# Substitutions in a minibinder against a Brevibacterium chitin-binding type-3 domain protein

The target is a chitin-binding type-3 domain-containing protein from Brevibacterium.

Target sequence: MIDTELERRKTLATAGQKLDTIVREVLTAEGVEQGEEWESGKSYPKSWTVTRDGITYTSQIPNNVWPPGDTNDPQTGRWWKPETTDEAAEENIWAEWVDVVVGEVWEYEGDDYKVLQAHTTQPGWEPPNAPALWEKVK

Starting binder sequence: SSITIDGITIVTDENGEMKVIVEVNGKEIELSIDNAEEVVDELSEEEQDELIEKIQKVILNNPGNPDLQEYLQYLQILLSAIILLRKRKQ

Predicted starting complex, target first:
Amino acid sequence: MIDTELERRKTLATAGQKLDTIVREVLTAEGVEQGEEWESGKSYPKSWTVTRDGITYTSQIPNNVWPPGDTNDPQTGRWWKPETTDEAAEENIWAEWVDVVVGEVWEYEGDDYKVLQAHTTQPGWEPPNAPALWEKVK
Amino acid sequence: SSITIDGITIVTDENGEMKVIVEVNGKEIELSIDNAEEVVDELSEEEQDELIEKIQKVILNNPGNPDLQEYLQYLQILLSAIILLRKRKQ
Repeated sequence: MIDTELERRKTLATAGQKLDTIVREVLTAEGVEQGEEWESGKSYPKSWTVTRDGITYTSQIPNNVWPPGDTNDPQTGRWWKPETTDEAAEENIWAEWVDVVVGEVWEYEGDDYKVLQAHTTQPGWEPPNAPALWEKVK
Repeated sequence: SSITIDGITIVTDENGEMKVIVEVNGKEIELSIDNAEEVVDELSEEEQDELIEKIQKVILNNPGNPDLQEYLQYLQILLSAIILLRKRKQ
């Protein structure tokens, strides 16, 4: 049972990597370069960069067919990670698409919040709106 | 064995190979990574859109469910293959 499941996971990972290599070859053959505008109807390989609405994103998965920065998709950060400004992250000022770890204290709209669970921040998960992830500090 | 997720059935055989059974335009389509090219070649553009949309919905409706991880991974690979294959025809 466990060995059979492990074998399936390895087989799926291998198939995904082979297809991701083909995806990369197709983009290269089409003359698509890193950082170009994201296009609907294309698949992108892991670690490929695209731009959408002036923001650069890096693919977090192989065979990525999802639009970057879609605010209607609660999992967009699992598929595309946007470039974030280093200045906000260095000062622990809450910003979208920043990795936070348990125990850190971040500022949002003048108040301080403590991270309860490690996560990558995203729209809709602002500290006041995500009490499972953040605790307001007095 | 088989599992049905939001209207798509994934059948796993005794060797662990998966295939997808889904209704598109009133027809039951049997789809796998191995036959994806033939299936896409036989579908109209509208039928391909419906297939893609149905697969996308399953993935989007089941975020991060560890019990479904391998099934969702298979669908993700299949979706990428379909998109690559339909682009060849354009």

Every structure and binding outcome here is computed, not measured.

## L31I/E70S

Following L31I/E70S, the target is predicted to be bound better than by the starting design. Binder E70, on helix 3, forms a salt bridge with target R8 but sits near the like-charged target E5. S70 hydrogen-bonds to E5 and still rests against R8, while binder Q69 gains a hydrogen bond to target R9.

Relief of charge repulsion is a plausible reason. Binder position 31, on strand 4, makes no steady target contact either way, though its effect is not isolated. This variant becomes the template, the best design so far and the base for further substitutions.

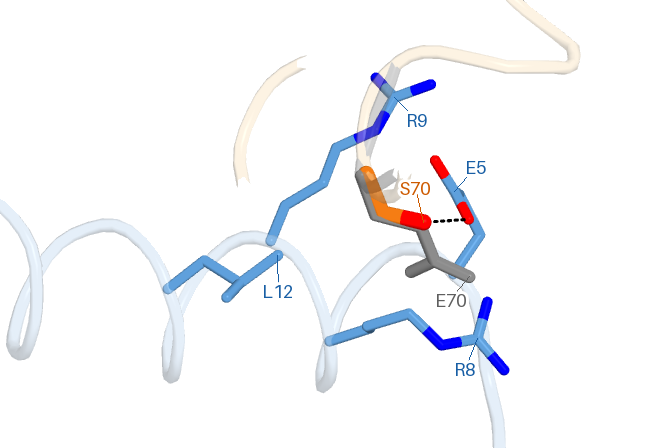
E70S near target E5, R8 and R9, with the old binder laid onto the new pose (old side chain gray, new orange, target blue). Here and below, any dashes link polar atoms that lie close in one sampled model; the description keeps to bonds found in a majority of the models.

## I59L/P66T

The way I see it, I59L/P66T is a predicted loss for binding, so the template stays. Binder position 59, on helix 2, still packs against target W66, and binder loop position 66 still grazes target R9. However, binder Q76 trades its hydrogen bond to W66 for one to the backbone of target P62, and binder L60 and L79 lose contact with target W79 and W66, respectively. Leucine's different branching may unsettle the fit around these tryptophans.

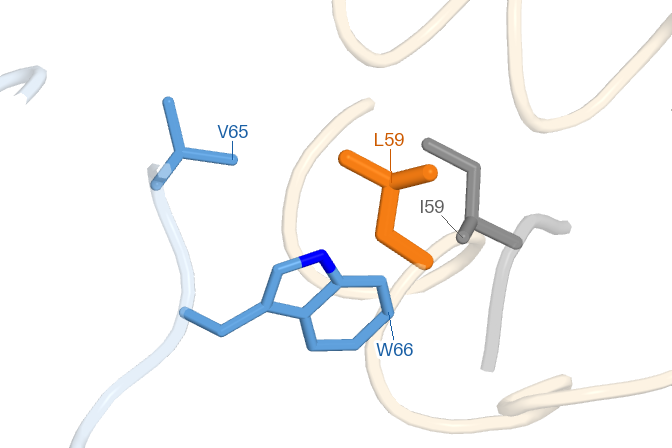
I59L beside target V65 and W66.

## S70E/Q76G

If the binder is given S70E/Q76G, it is expected to bind far worse than the template. Binder Q76, on helix 3, hydrogen-bonds to target W66 and the backbone of target N63, and glycine has no side chain to do that. The variant cannot be placed confidently, so its contacts are unknown. Since the starting design docks with E70, I mainly suspect Q76G.

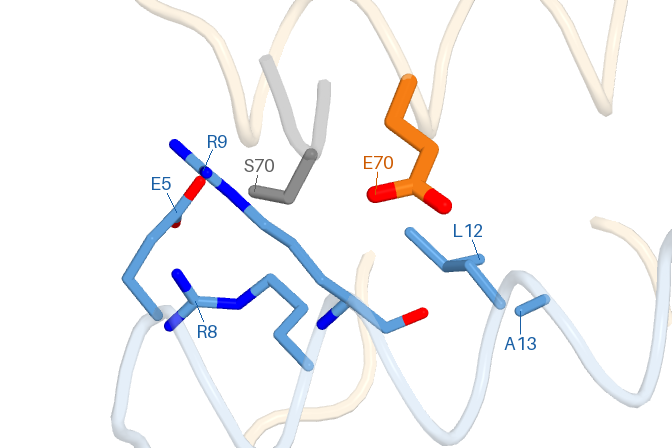
S70E near target E5 and R8, with the variant laid onto the template's pose.

## Y74W/Q76F

Modeling suggests that Y74W/Q76F greatly loosens binding versus the template, and no reliable complex emerges. Binder Y74 lies against target L12, where tryptophan may be too bulky. Phenylalanine also cannot replace the side-chain hydrogen bonds of binder Q76, so either substitution could be responsible.

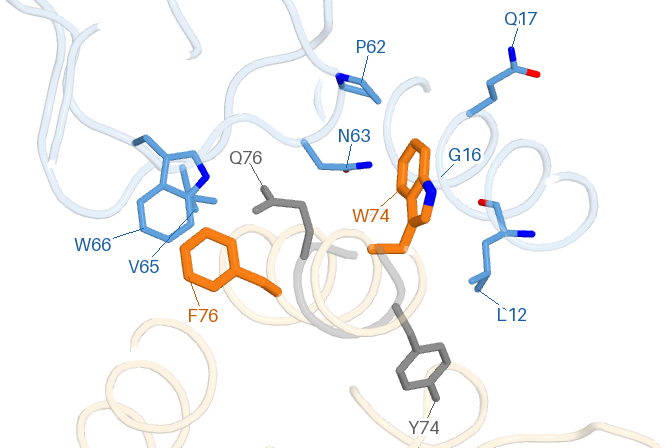
Y74W/Q76F overlaid on the template's pose, near target L12, N63 and W66.

## P66V/L84Y

Judged against the template, P66V/L84Y confers sharply diminished predicted binding, with no dependable docking. Binder L84, on helix 3, sits against target V23 and V26, a hydrophobic patch that may not accommodate tyrosine's ring and hydroxyl. Binder P66 hardly touches the target, but losing proline could alter its loop.

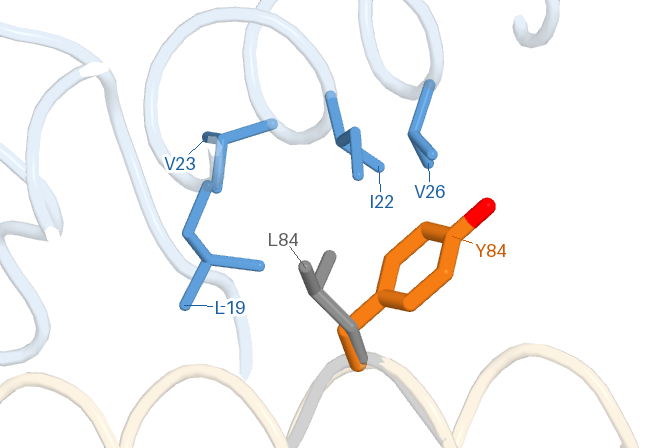
L84Y overlaid on the template's pose, near target V23 and V26.

## T12E/L84D

For T12E/L84D, the prediction is that binding worsens greatly, leaving the binder's placement uncertain. Binder T12, on strand 2, has no steady target contact. The likelier cause is aspartate at 84, which would put a charge against the target's valines, where shedding its water is costly.

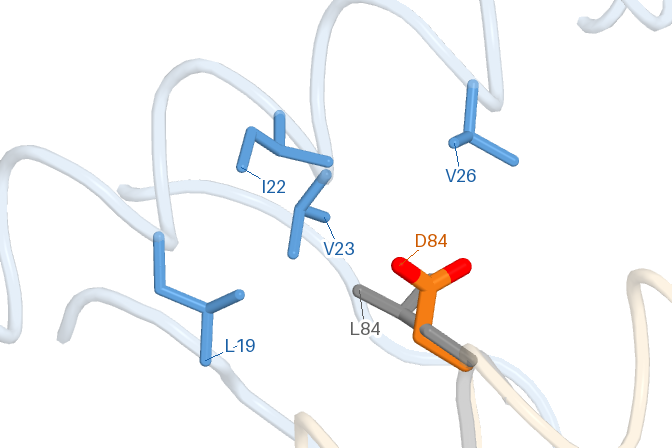
L84D overlaid on the template's pose, beside target L19, I22, V23 and V26.

## P66D/S70E

Following P66D/S70E, the target is predicted to be bound worse than by the template. Binder E70 regains its salt bridge with target R8, along with its unfavorable proximity to target E5. Binder D66 makes no steady contact, and binder M18 and Q69 lose their contacts with target R8 and R9, respectively. This fits a preference for a neutral residue at 70, although D66 may contribute.

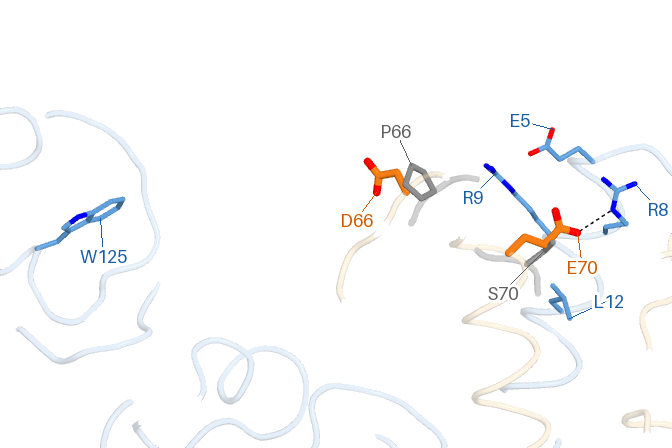
P66D/S70E with target E5, R8, R9 and W125.

## N65F/I77L

As I read the prediction, N65F/I77L is a loss for binding. Binder loop position 65 has no steady contact before or after. On helix 3, binder I77 packs against target L12 and G16, whereas L77 shifts to target A15 and L19. Isoleucine's shape may better fit the surface left open by the glycine.

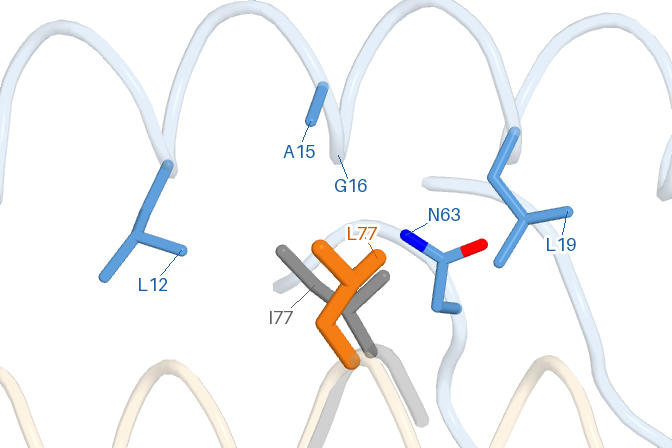
I77L among target L12, A15, G16 and L19.

## Q76V/L79F

Given Q76V/L79F, the binder is expected to bind far worse than the template, and it finds no convincing pose. Valine cannot supply the side-chain hydrogen bonds of binder Q76. Phenylalanine may also crowd target V65 and W66, where binder L79 normally rests.

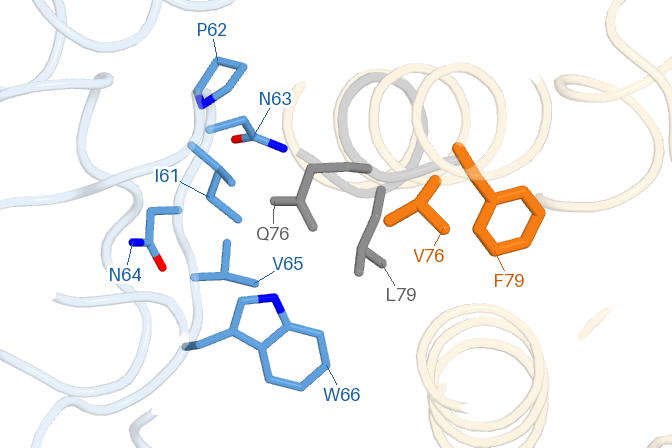
Q76V/L79F near target N63, V65 and W66.

## S1A/Q76L

The model suggests that S1A/Q76L loosens binding drastically versus the template, with no trustworthy pose. Binder S1 makes no steady target contact, which points toward Q76L. Leucine is close to glutamine in size, so I infer that this site needs the polar amide and that filling the space is not enough.

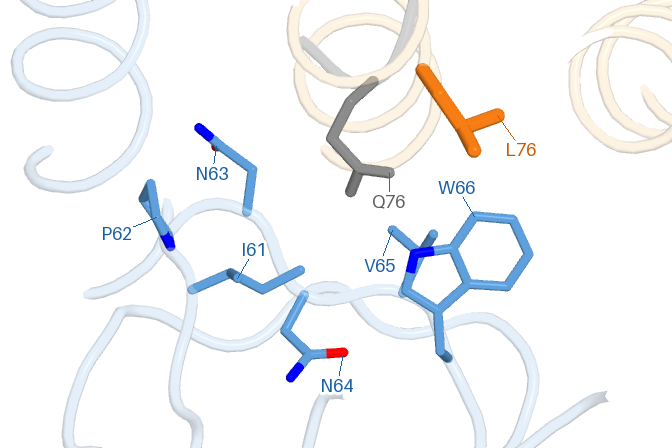
Q76L overlaid on the template's pose, near target P62, N63 and W66.

## G64L/Q69I

Judged against the template, G64L/Q69I confers much weaker predicted binding, and the docking is unresolved. Isoleucine cannot keep the hydrogen bond from binder Q69 to target R9. Binder G64 has no steady contact, but its loop may need backbone angles that leucine adopts poorly.

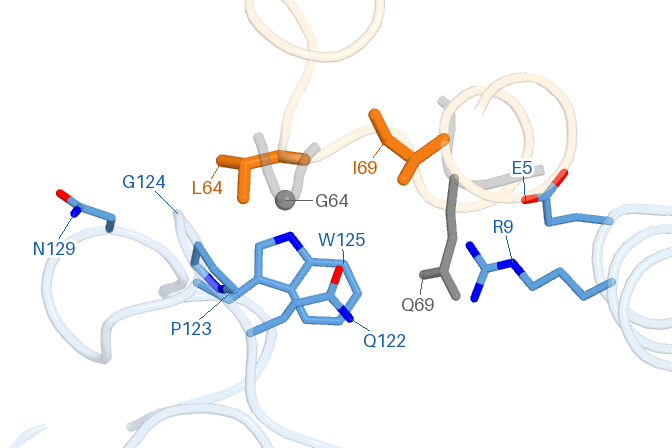
G64L/Q69I overlaid on the template's pose, with target E5, R9 and W125.

## S80E/L84F

With S80E/L84F, computed binding worsens severely, and no confident complex forms. Binder S80, on helix 3, hydrogen-bonds to target S43 and N63, a site that may be too tight for a longer, charged glutamate. Phenylalanine at binder position 84 stays hydrophobic but could be too large beside target V23 and V26.

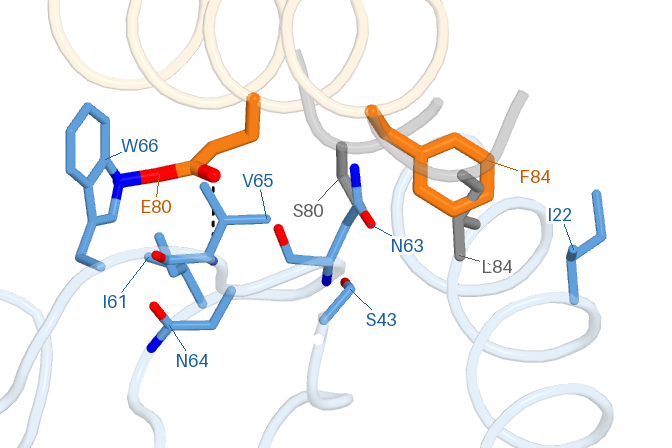
S80E/L84F with target I22, S43 and N63.

## P66N/L84G

Following P66N/L84G, the target is predicted to be bound far worse than by the template, with no settled pose. Glycine removes the side chain that covers target V23 and V26 and may weaken the binder's helix. Replacing the loop proline could add to the cost.

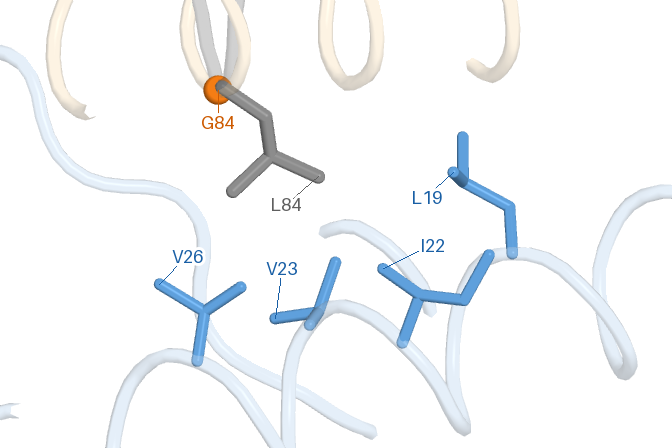
L84G overlaid on the template's pose, near target V23 and V26.

## P66R/Q73M

The way I see it, P66R/Q73M is a large predicted loss for binding. Binder Q73 lies against target L12, which methionine ought to tolerate, while arginine at binder position 66 might repel target R9. Without a reliable pose, the contacts do not settle the cause.

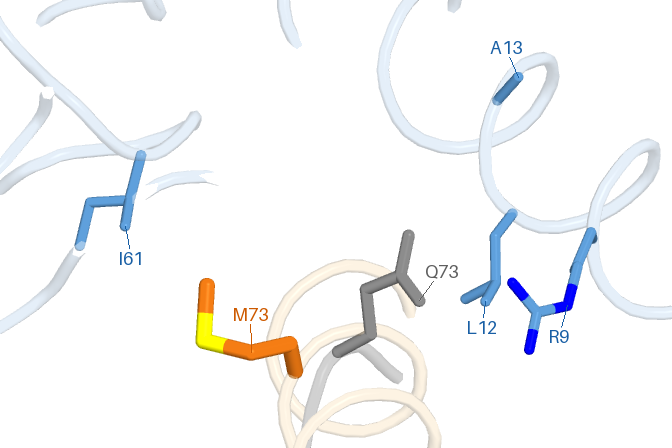
Q73M near target R9, L12 and A13.

## S70K/I77W

If the binder is given S70K/I77W, it is expected to bind far worse than the template, and its position becomes uncertain. Tryptophan probably overfills the space binder I77 occupies against target L12 and G16. Lysine at 70 could pair with target E5, but would also bring positive charge near target R8.

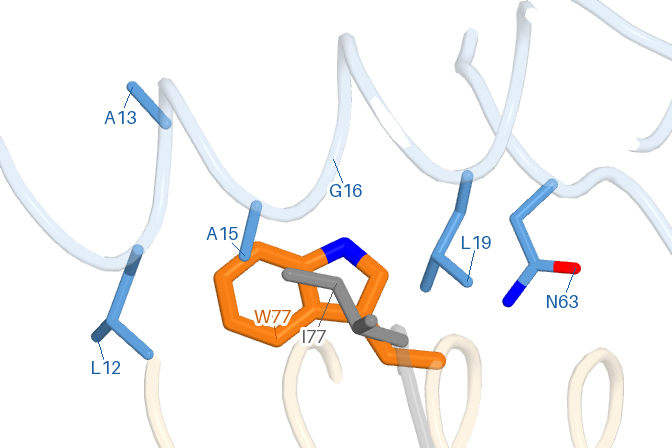
I77W beside target L12, A15, G16 and L19.

## Q56K/K87Y

The modeled complex suggests that Q56K/K87Y greatly tightens binding, and this variant becomes the new template. Binder position 56, on helix 2, packs against target W66 as either residue. Binder K87, near the end of helix 3, only brushes target G41 and K42, whereas Y87 packs against target V26, E30 and K42. Binder R88 also gains contact with V26.

My inference is that the ring extends the buried surface while removing a positive charge near K42, though neither substitution is tested alone.

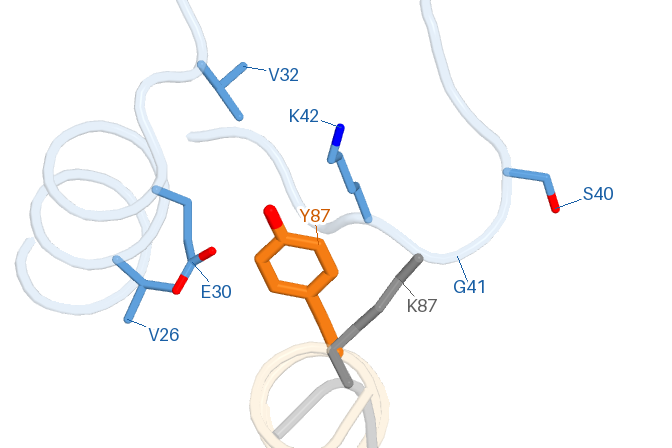
K87Y among target V26, E30, G41 and K42.

## L79G/A81S

Judged against the new template, L79G/A81S confers greatly diminished predicted binding, with no credible docking, and is dropped. Glycine removes the packing of binder L79 against target V65 and W66 and may destabilize helix 3. Binder A81 only skims target L19, so serine there seems the lesser suspect.

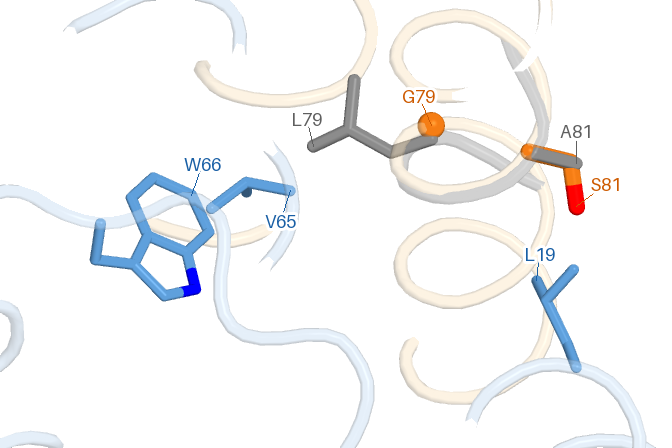
L79G/A81S overlaid on the template's pose, near target L19, V65 and W66.

## L31I/Q56K/E70S/K87Y

The best design overall carries L31I/Q56K/E70S/K87Y. It has a confidently modeled interface and is predicted to bind far better than the starting design.

Final binder sequence: SSITIDGITIVTDENGEMKVIVEVNGKEIEISIDNAEEVVDELSEEEQDELIEKIKKVILNNPGNPDLQSYLQYLQILLSAIILLRYRKQ

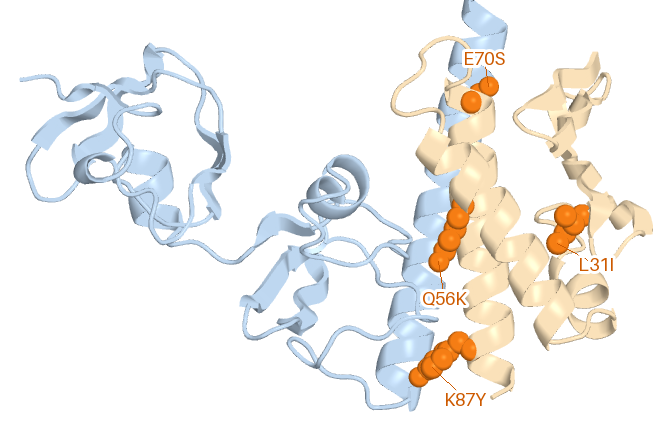
The final complex, with the target pale blue, the binder pale orange and the side chains that differ from the start as orange spheres.

## What this target wants from a binder

The predictions favor an interface carried by binder helix 3, although paired substitutions make each positional preference an inference. Its polar anchors are glutamine at 76 for target N63 and W66, serine at 80 for target S43 and N63, and glutamine at 69 for target R9. At 70, a small, neutral hydrogen-bonding residue suits the opposite charges of target E5 and R8.

For packing, the models favor medium aliphatic side chains: binder I77 against target L12 and G16, L79 against target V65 and W66, and L84 against target V23 and V26. From helix 2, binder K56, I59 and L60 also cover target W66. An aromatic ring fits at binder position 87, reaching target V26, E30 and K42.

The predictions argue against replacing binder Q76, putting charge at 70, 80 or 84, forcing aromatics into 77, 79 or 84, or cutting the contact residues of helix 3 down to glycine.